Scientist: The target is a YfiR family protein from Marinilabiliaceae, and the starting design is a 77-residue minibinder.

Target sequence: MKKPLITAFMIVLSLSLNGQEPMFKALFMFNFAKYIEWPNQDTEREFIIGVYGNDPIIEELNKLASSRKVNNKIIVVRHVSSPSEVPNANIIFLSGKASGNMKQLTSYFKGKPTLIITENTNYCARGAGINYVMQGGKLKFEIKKSNITSHGLNVDPKLISLGIEIN

Starting design: SDEEELRRYEEEFRRFPADFRAAVEKVLRGVREGDPRAAALAERLNEKALEFAFHMLVTGKQSEEMKELLREIERLP

A model of the two together, with the target as the first chain:
Amino acid sequence: MKKPLITAFMIVLSLSLNGQEPMFKALFMFNFAKYIEWPNQDTEREFIIGVYGNDPIIEELNKLASSRKVNNKIIVVRHVSSPSEVPNANIIFLSGKASGNMKQLTSYFKGKPTLIITENTNYCARGAGINYVMQGGKLKFEIKKSNITSHGLNVDPKLISLGIEIN
Amino acid sequence: SDEEELRRYEEEFRRFPADFRAAVEKVLRGVREGDPRAAALAERLNEKALEFAFHMLVTGKQSEEMKELLREIERLP
């Protein structure tokens, strides 16, 4: 009991003390996973998050994964340099440093039950379901429902209302 | 303005962590003393902490569910 409460406290304290963007992105991603439904969830033991490109979010995702599950699944974080290294990703995050690989990423995951998350200008127009943006010094996200449902995923309308909807 | 929005966000964020920290301390005290109500509230707080933080970061406000949980924790001895 103490360890889960201490972990939750440390997460909130980290948000209040340093406000680091990679931690906020990891927190948002964990919550995206709660508002989106993947097919065949009952038969999978792992929730797989691929990170395409070396990114500070990796450390923050690993911190959350060490203390949390998503939908009763163990969170597995994979740092990859190509989509084929994580063929069963539930989420694939394209680091801004690797942004030039967007076409390769969308081609590989076309039609697969994978949420594509990016952080580059107008990448929802390029196939991302969710795209991180900074607005007024605050982390926000663009969300394009059709890029999520075209992958066979269901998205709770509440998540859409919390984001910047792209049509 | 962007500056006014940022100041409000920072103010709400600081308040949210302080209230959450106080709740964690009170719940931990109740758990050490063997109060089953505190144990149940501790589990709920842990399960919901990341969702509460997300809501605060996105909207700048505490969710109604978080407000209710904090009120329940305040009713602990």

How does the binder sit?

Colleague: All structures and binding outcomes here are computed predictions, not measurements. On the binder's first helix, Phe13, Phe20 and Leu28 meet the target's hydrophobic N-terminal stretch at Leu15, Val12 and Leu5, respectively. On its second helix, Leu50, Phe54, Leu57 and Val58 cover a patch that includes target Phe24, Leu27, Phe28 and Leu162. Binder Asn46 hydrogen-bonds to target Arg68, and binder Glu51 forms a salt bridge with target Lys34.

Scientist: How do you rate p.Pro17Arg, p.Leu28Val and p.Leu57Arg together?

Colleague: Beneficial, by prediction, so this candidate becomes the current lead. Binder Pro17 only grazes the target, whereas Arg17 hydrogen-bonds to the backbone of target Leu13 and Leu15. Binder position 28 trades target Leu5 for Met1. Binder Arg57 keeps leucine's contacts with target Phe24 and Phe28, exchanging Leu15 for Leu17 and Leu139. This candidate alone cannot tell us which substitution helps.

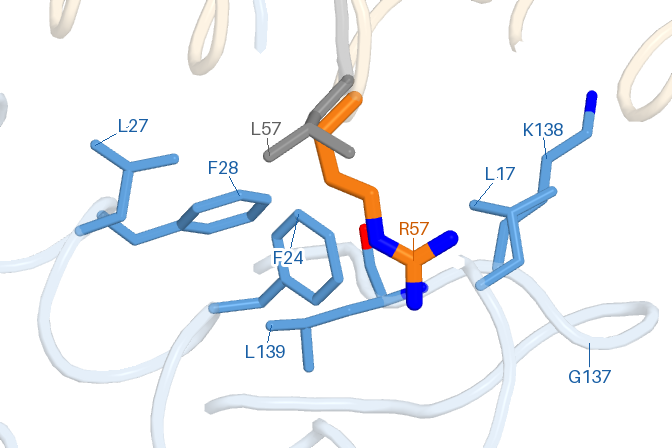
The p.Leu57Arg site, with the old side chain gray, the new one orange, and target residues including Leu17, Phe24, Phe28 and Leu139 blue. Dashes in these pictures mark polar contacts in a single prediction; a bond that most other predictions lack is treated as absent in the text.

Scientist: What is the impact of p.Glu10Arg?

Colleague: Predicted binding strength is essentially unaffected, and the current lead stays. Either side chain rests against target Leu17 from the first helix, suggesting that charge matters little to this contact.

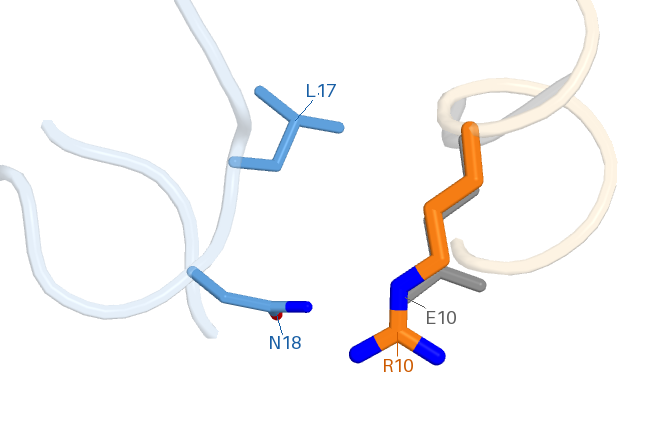
The p.Glu10Arg site beside target Leu17 and Asn18.

Scientist: Does p.Phe13Val bind more tightly or more loosely than the current lead?

Colleague: More tightly, in the prediction, and it is carried forward. On the first helix, valine keeps phenylalanine's contacts with target Leu15 and Ser16 but gives up Leu17 and Phe24. Lost contacts do not explain a gain, though a smaller side chain may fit more comfortably against this target loop.

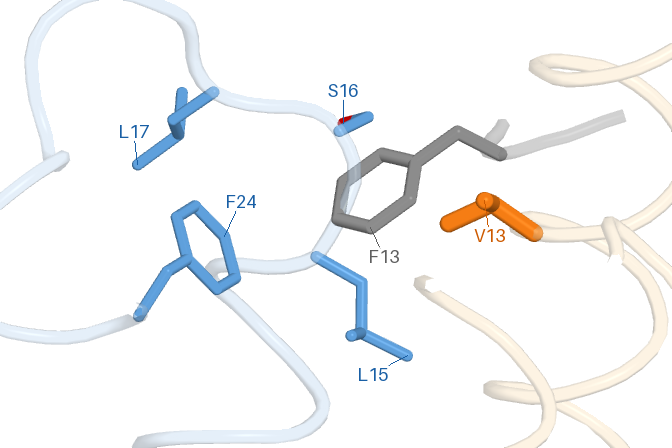
The p.Phe13Val site with target Leu15, Ser16, Leu17 and Phe24.

Scientist: How would you classify the effect of p.Arg21Glu, p.Glu47Gln and p.Phe54Val?

Colleague: Predicted binding is greatly decreased, and the candidate is dropped. It cannot be placed reliably on the target. In the current lead, binder Arg21 touches target Phe9, binder Glu47 has a backbone hydrogen bond with target Lys34, and binder Phe54 nestles among target Phe28, Phe32, Tyr35 and Phe141. Valine would plausibly underfill that aromatic pocket, but the other substitutions may share the blame.

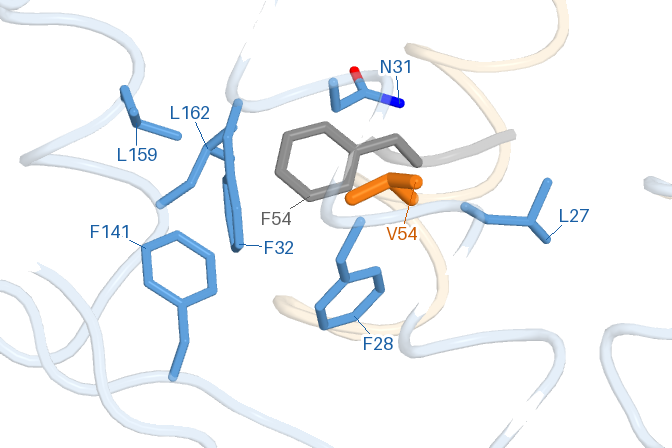
The p.Phe54Val site with target residues including Phe28, Phe32, Phe141 and Leu162.

Scientist: I wonder whether p.Asn46Arg, p.Leu50Met and p.His55Phe make a weaker or a stronger binder.

Colleague: A weaker one, as modelled, so none is kept. All lie on the second helix. Binder Arg46 retains the backbone hydrogen bond with target Arg68 but loses asparagine's other bond to it and brings two positive charges together. Binder Met50 occupies much the same patch as leucine, around target Leu27 and Phe30, and position 55 makes no lasting contact either way. Repulsion is a reasonable suspect, though it is not isolated.

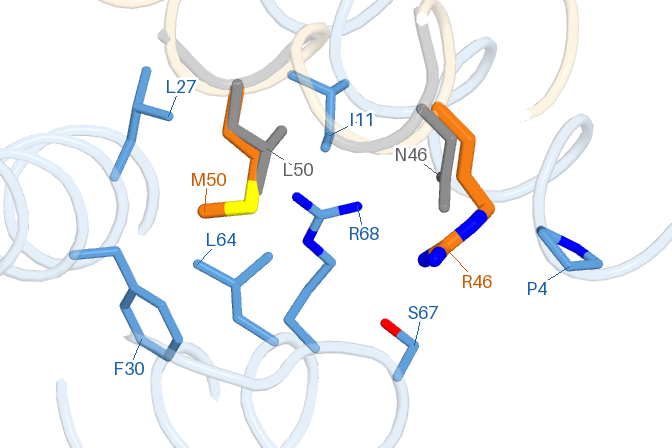
The p.Leu50Met and p.Asn46Arg sites with target residues including Pro4, Leu27, Phe30 and Arg68.

Scientist: How do you rate p.Val13Tyr?

Colleague: Harmful to predicted binding, so valine stays. Tyrosine reaches target Leu17 and Phe24 as well as Leu15 and Ser16, just as phenylalanine does. Both aromatic residues touch more of the target and fare worse than valine, which suggests that bulk is unwelcome here.

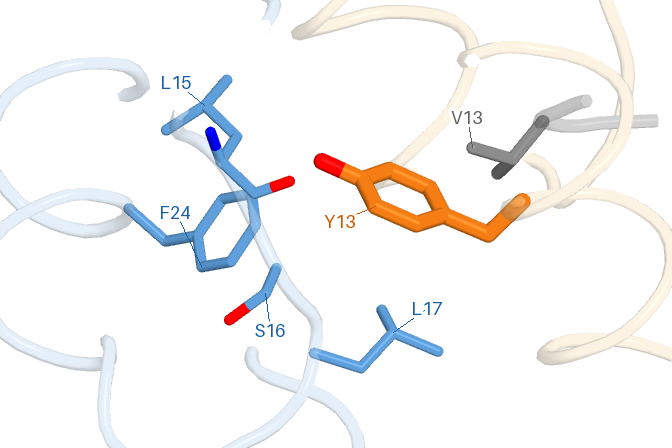
The p.Val13Tyr site with target Leu15, Ser16, Leu17 and Phe24.

Scientist: What does p.Val31Tyr do to binding strength?

Colleague: It is predicted to stay about level, and the current lead stands. Valine at this first-helix position has no persistent partner, while tyrosine reaches target Met1. Touching a chain end, which is often mobile, may be worth little.

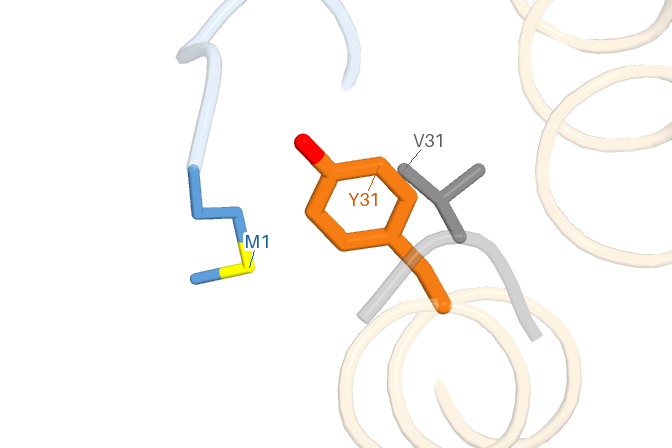
The p.Val31Tyr site beside target Met1.

Scientist: Is binding tighter or looser with p.Phe20Glu?

Colleague: Looser, by prediction, so phenylalanine is retained. Its ring lies against target Phe9 and Val12, whereas glutamate only brushes target Ser16, and the binder shifts position. A charged carboxylate is probably a poor replacement on such a greasy surface.

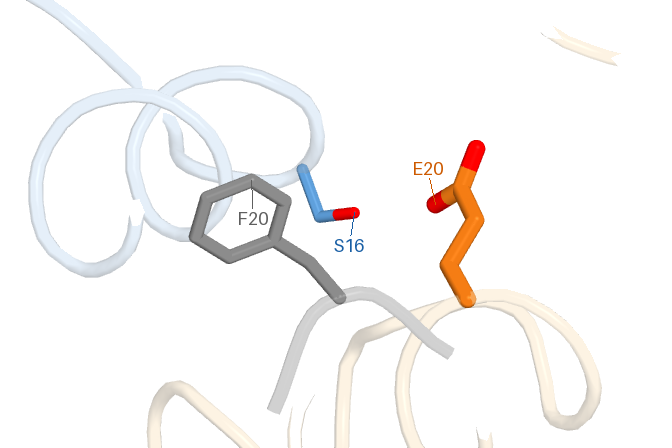
The p.Phe20Glu site near target Ser16, with the old binder superimposed on the new pose.

Scientist: How would you classify p.Arg17Trp, p.Ala53Tyr and p.Phe54Arg together?

Colleague: Expected binding is sharply decreased, and the candidate is discarded. No dependable bound arrangement emerges, so only the old contacts offer clues. Tryptophan replaces an arginine that hydrogen-bonds to target Leu13 and Ser16. Tyrosine adds bulk where alanine just reaches target Ile11, Leu15 and Leu27, and binder Arg54 would bring charge into the aromatic pocket. Any of these could contribute.

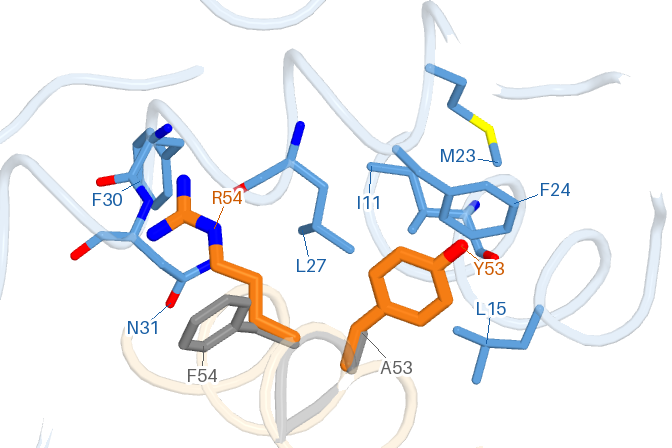
The p.Phe54Arg and p.Ala53Tyr sites, overlaid on the earlier design's pose, with target residues including Ile11, Leu15, Leu27 and Asn31.

Scientist: Do p.Phe20Glu, p.Leu50Ile and p.Glu51Gln weaken or strengthen the binder?

Colleague: They are predicted to weaken it greatly, and none is kept. The binder moves, and its residue 20 loses target Phe9 and Val12. Binder Ile50 holds target Leu27 and Arg68 but loses Ala8 and Phe30. Binder Gln51 still touches target Lys34, without glutamate's salt bridge or its hydrogen bond to target Tyr35. The drop exceeds that of p.Phe20Glu alone, suggesting a further cost from one or both second-helix substitutions.

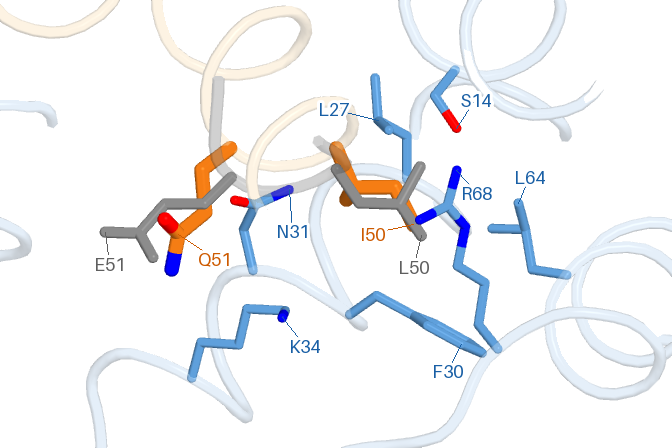
The p.Leu50Ile and p.Glu51Gln sites with target residues including Leu27, Phe30, Lys34 and Arg68.

Scientist: How do you rate p.Arg17Ile, p.Arg21Met and p.Glu47Gln?

Colleague: Neutral, by prediction, leaving the current lead in place. Binder Ile17 loses arginine's hydrogen bonds but still lies against target Val12 and Leu13. Binder Met21 preserves contact with target Phe9, while binder Gln47 loses the backbone hydrogen bond with target Lys34. Hydrophobic packing may make up for the missing polar contacts.

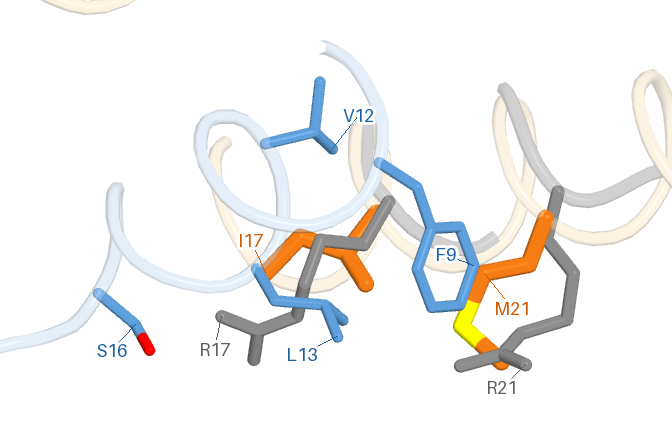
The p.Arg17Ile and p.Arg21Met sites with target Phe9, Val12, Leu13 and Ser16.

Scientist: What is the impact of p.Phe16Val?

Colleague: Computed binding strength decreases, so phenylalanine stays. From the first helix its ring reaches target Val12 and Leu15, while valine makes no sustained contact, presumably because it is too short. The same exchange that helps at binder position 13 hurts one helical turn away.

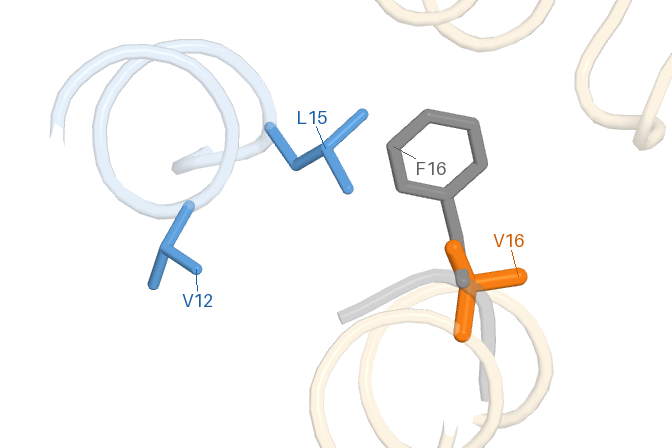
The p.Phe16Val site with target Val12 and Leu15.

Scientist: Does p.Arg17Pro hold the target more tightly or more loosely?

Colleague: More loosely, as modelled, and arginine is retained. Restoring proline removes the packing against target Val12 and Leu13 and the hydrogen bonds to Leu13 and Ser16. The binder shifts, and its Phe20 loses target Phe9 and Val12. This supports a benefit from p.Pro17Arg itself. Since the Ile17 candidate holds level, that benefit may owe more to packing, or to removing a helix-disrupting proline, than to hydrogen bonding with the target.

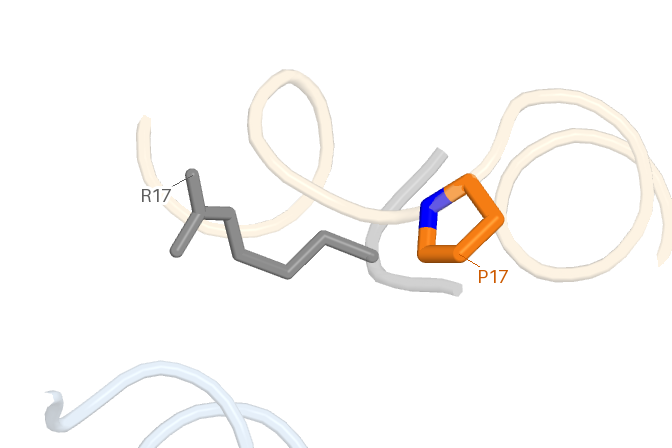
The p.Arg17Pro site, with the old binder superimposed on the new pose.

Scientist: How would you classify p.Met56Phe, p.Val58Phe and p.Thr59Tyr?

Colleague: Predicted binding is greatly decreased, and the candidate is set aside. Its position on the target is too uncertain to describe. In the current lead, binder Met56 touches target Leu15, binder Val58 meets target Phe28 and Leu162, and binder Thr59 grazes that same leucine. Three aromatic rings may overcrowd this part of the second helix, though their effects cannot be separated.

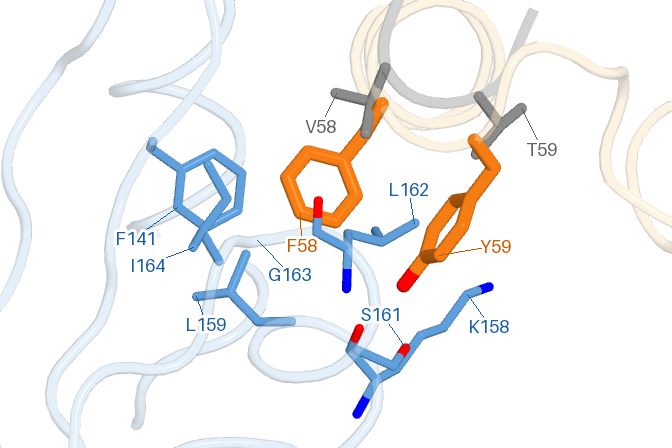
The p.Val58Phe and p.Thr59Tyr sites, overlaid on the earlier design's pose, with target residues including Phe141, Leu159 and Leu162.

Scientist: I wonder whether p.Asn46Glu makes a weaker or a stronger binder.

Colleague: Neither; it is predicted to be about equivalent, so asparagine stays. Glutamate keeps the contact with target Leu5 and the backbone hydrogen bond with target Arg68. It loses the other bond to that arginine and gains a salt bridge with target Lys2, changes that may offset each other.

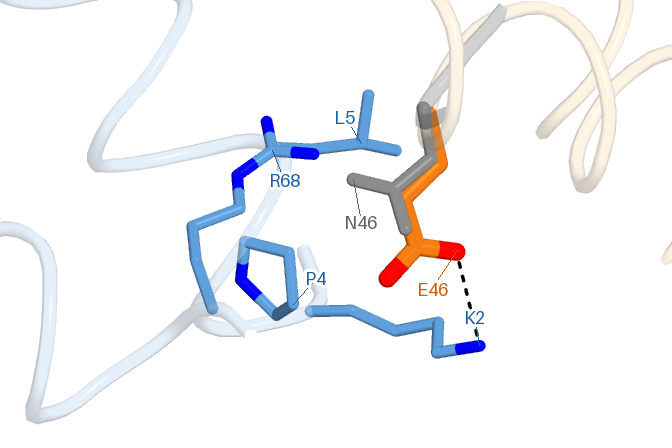
The p.Asn46Glu site with target Lys2, Pro4, Leu5 and Arg68.

Scientist: How do you rate p.Arg57Leu?

Colleague: Beneficial to predicted binding, and this candidate becomes the current lead. Restoring leucine sacrifices a hydrogen bond to the backbone of target Leu15 but keeps the packing against target Phe24 and Phe28. Binder Leu6 and Tyr9 also gain contacts with target Gly137 and Lys138, respectively. An uncharged side chain probably suits this hydrophobic patch better. An improved combination can evidently carry a substitution that is later worth undoing.

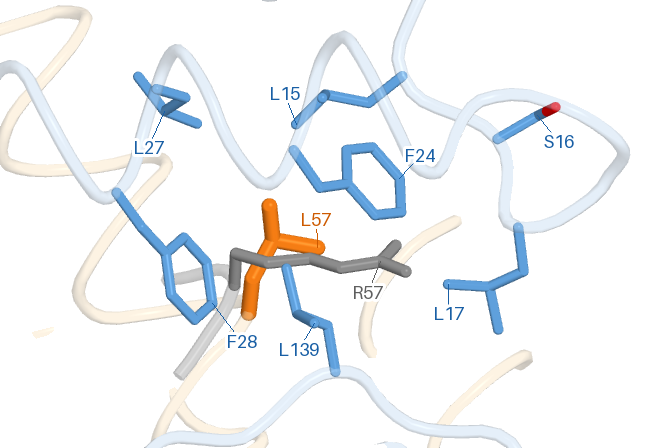
The p.Arg57Leu site with target residues including Leu15, Phe24 and Phe28.

Scientist: What does p.Arg21Gln do to binding strength?

Colleague: It has no clear predicted effect, and arginine stays. Both side chains lean on target Leu13 from the first helix, so this contact does not appear to need a positive charge.

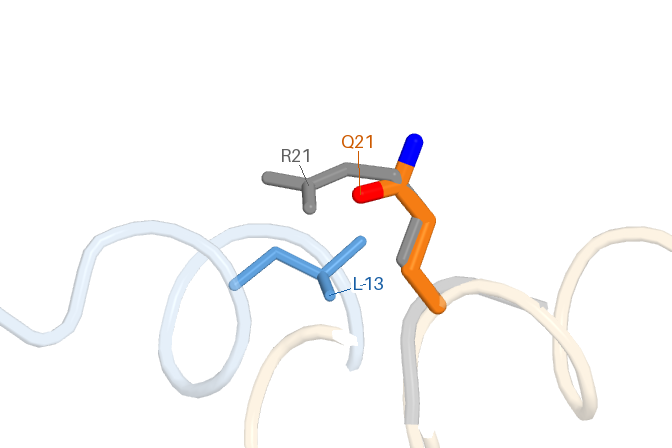
The p.Arg21Gln site beside target Leu13.

Scientist: Is binding tighter or looser with p.Val24Leu?

Colleague: Neither; it is expected to bind about as well, and valine stays. Both first-helix residues touch target Phe9. With leucine, binder Leu45 loses its contact with that ring, so the extra bulk may merely redistribute the packing.

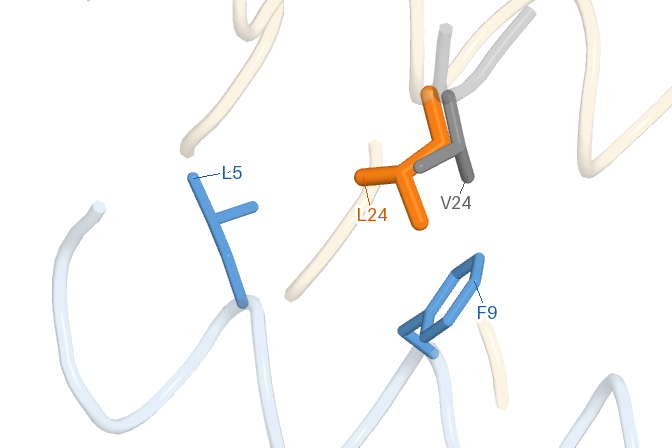
The p.Val24Leu site with target Leu5 and Phe9.

Scientist: Which design comes out best overall?

Colleague: The one carrying p.Phe13Val, p.Pro17Arg and p.Leu28Val, with its original Leu57 restored. It is predicted to bind far better than the starting design, and its interface is modelled with confidence.

Final design: SDEEELRRYEEEVRRFRADFRAAVEKVVRGVREGDPRAAALAERLNEKALEFAFHMLVTGKQSEEMKELLREIERLP

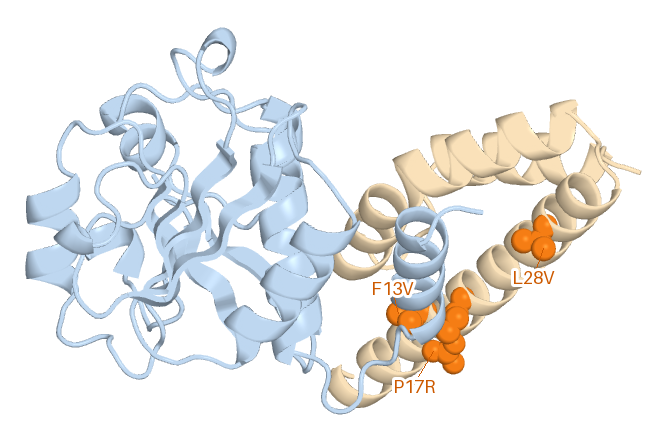
The whole final complex, with the target pale blue, the binder pale orange and the side chains that differ from the start as orange spheres.

Scientist: What does this target want from a binder?

Colleague: The predictions favor two helices with largely hydrophobic contact faces. On the binder's first helix, they favor Phe16 and Phe20 against the target stretch from Phe9 to Leu15, compact valine at 13, and arginine over proline at 17. Single substitutions support each choice, whereas the contribution of binder Val28 is never isolated.

On the second helix, they favor leucine over arginine at 57, against target Phe24 and Phe28. They also favor keeping binder Phe54 in the aromatic pocket, flanked by aliphatic Leu50 and Val58, with Glu51 paired to target Lys34, though that evidence comes from contacts and combined substitutions. Binder positions 10, 21, 24 and 31 tolerate the single substitutions tried, without gain.

They argue against aromatic bulk at binder position 13, a short side chain at 16, proline at 17 and negative charge at 20. Less certainly, they discourage positive charge at 46, a small or charged residue at 54, and added rings around 53 to 59. Extra contact alone is no promise of better predicted binding; the size and chemistry of each side chain have to suit its patch.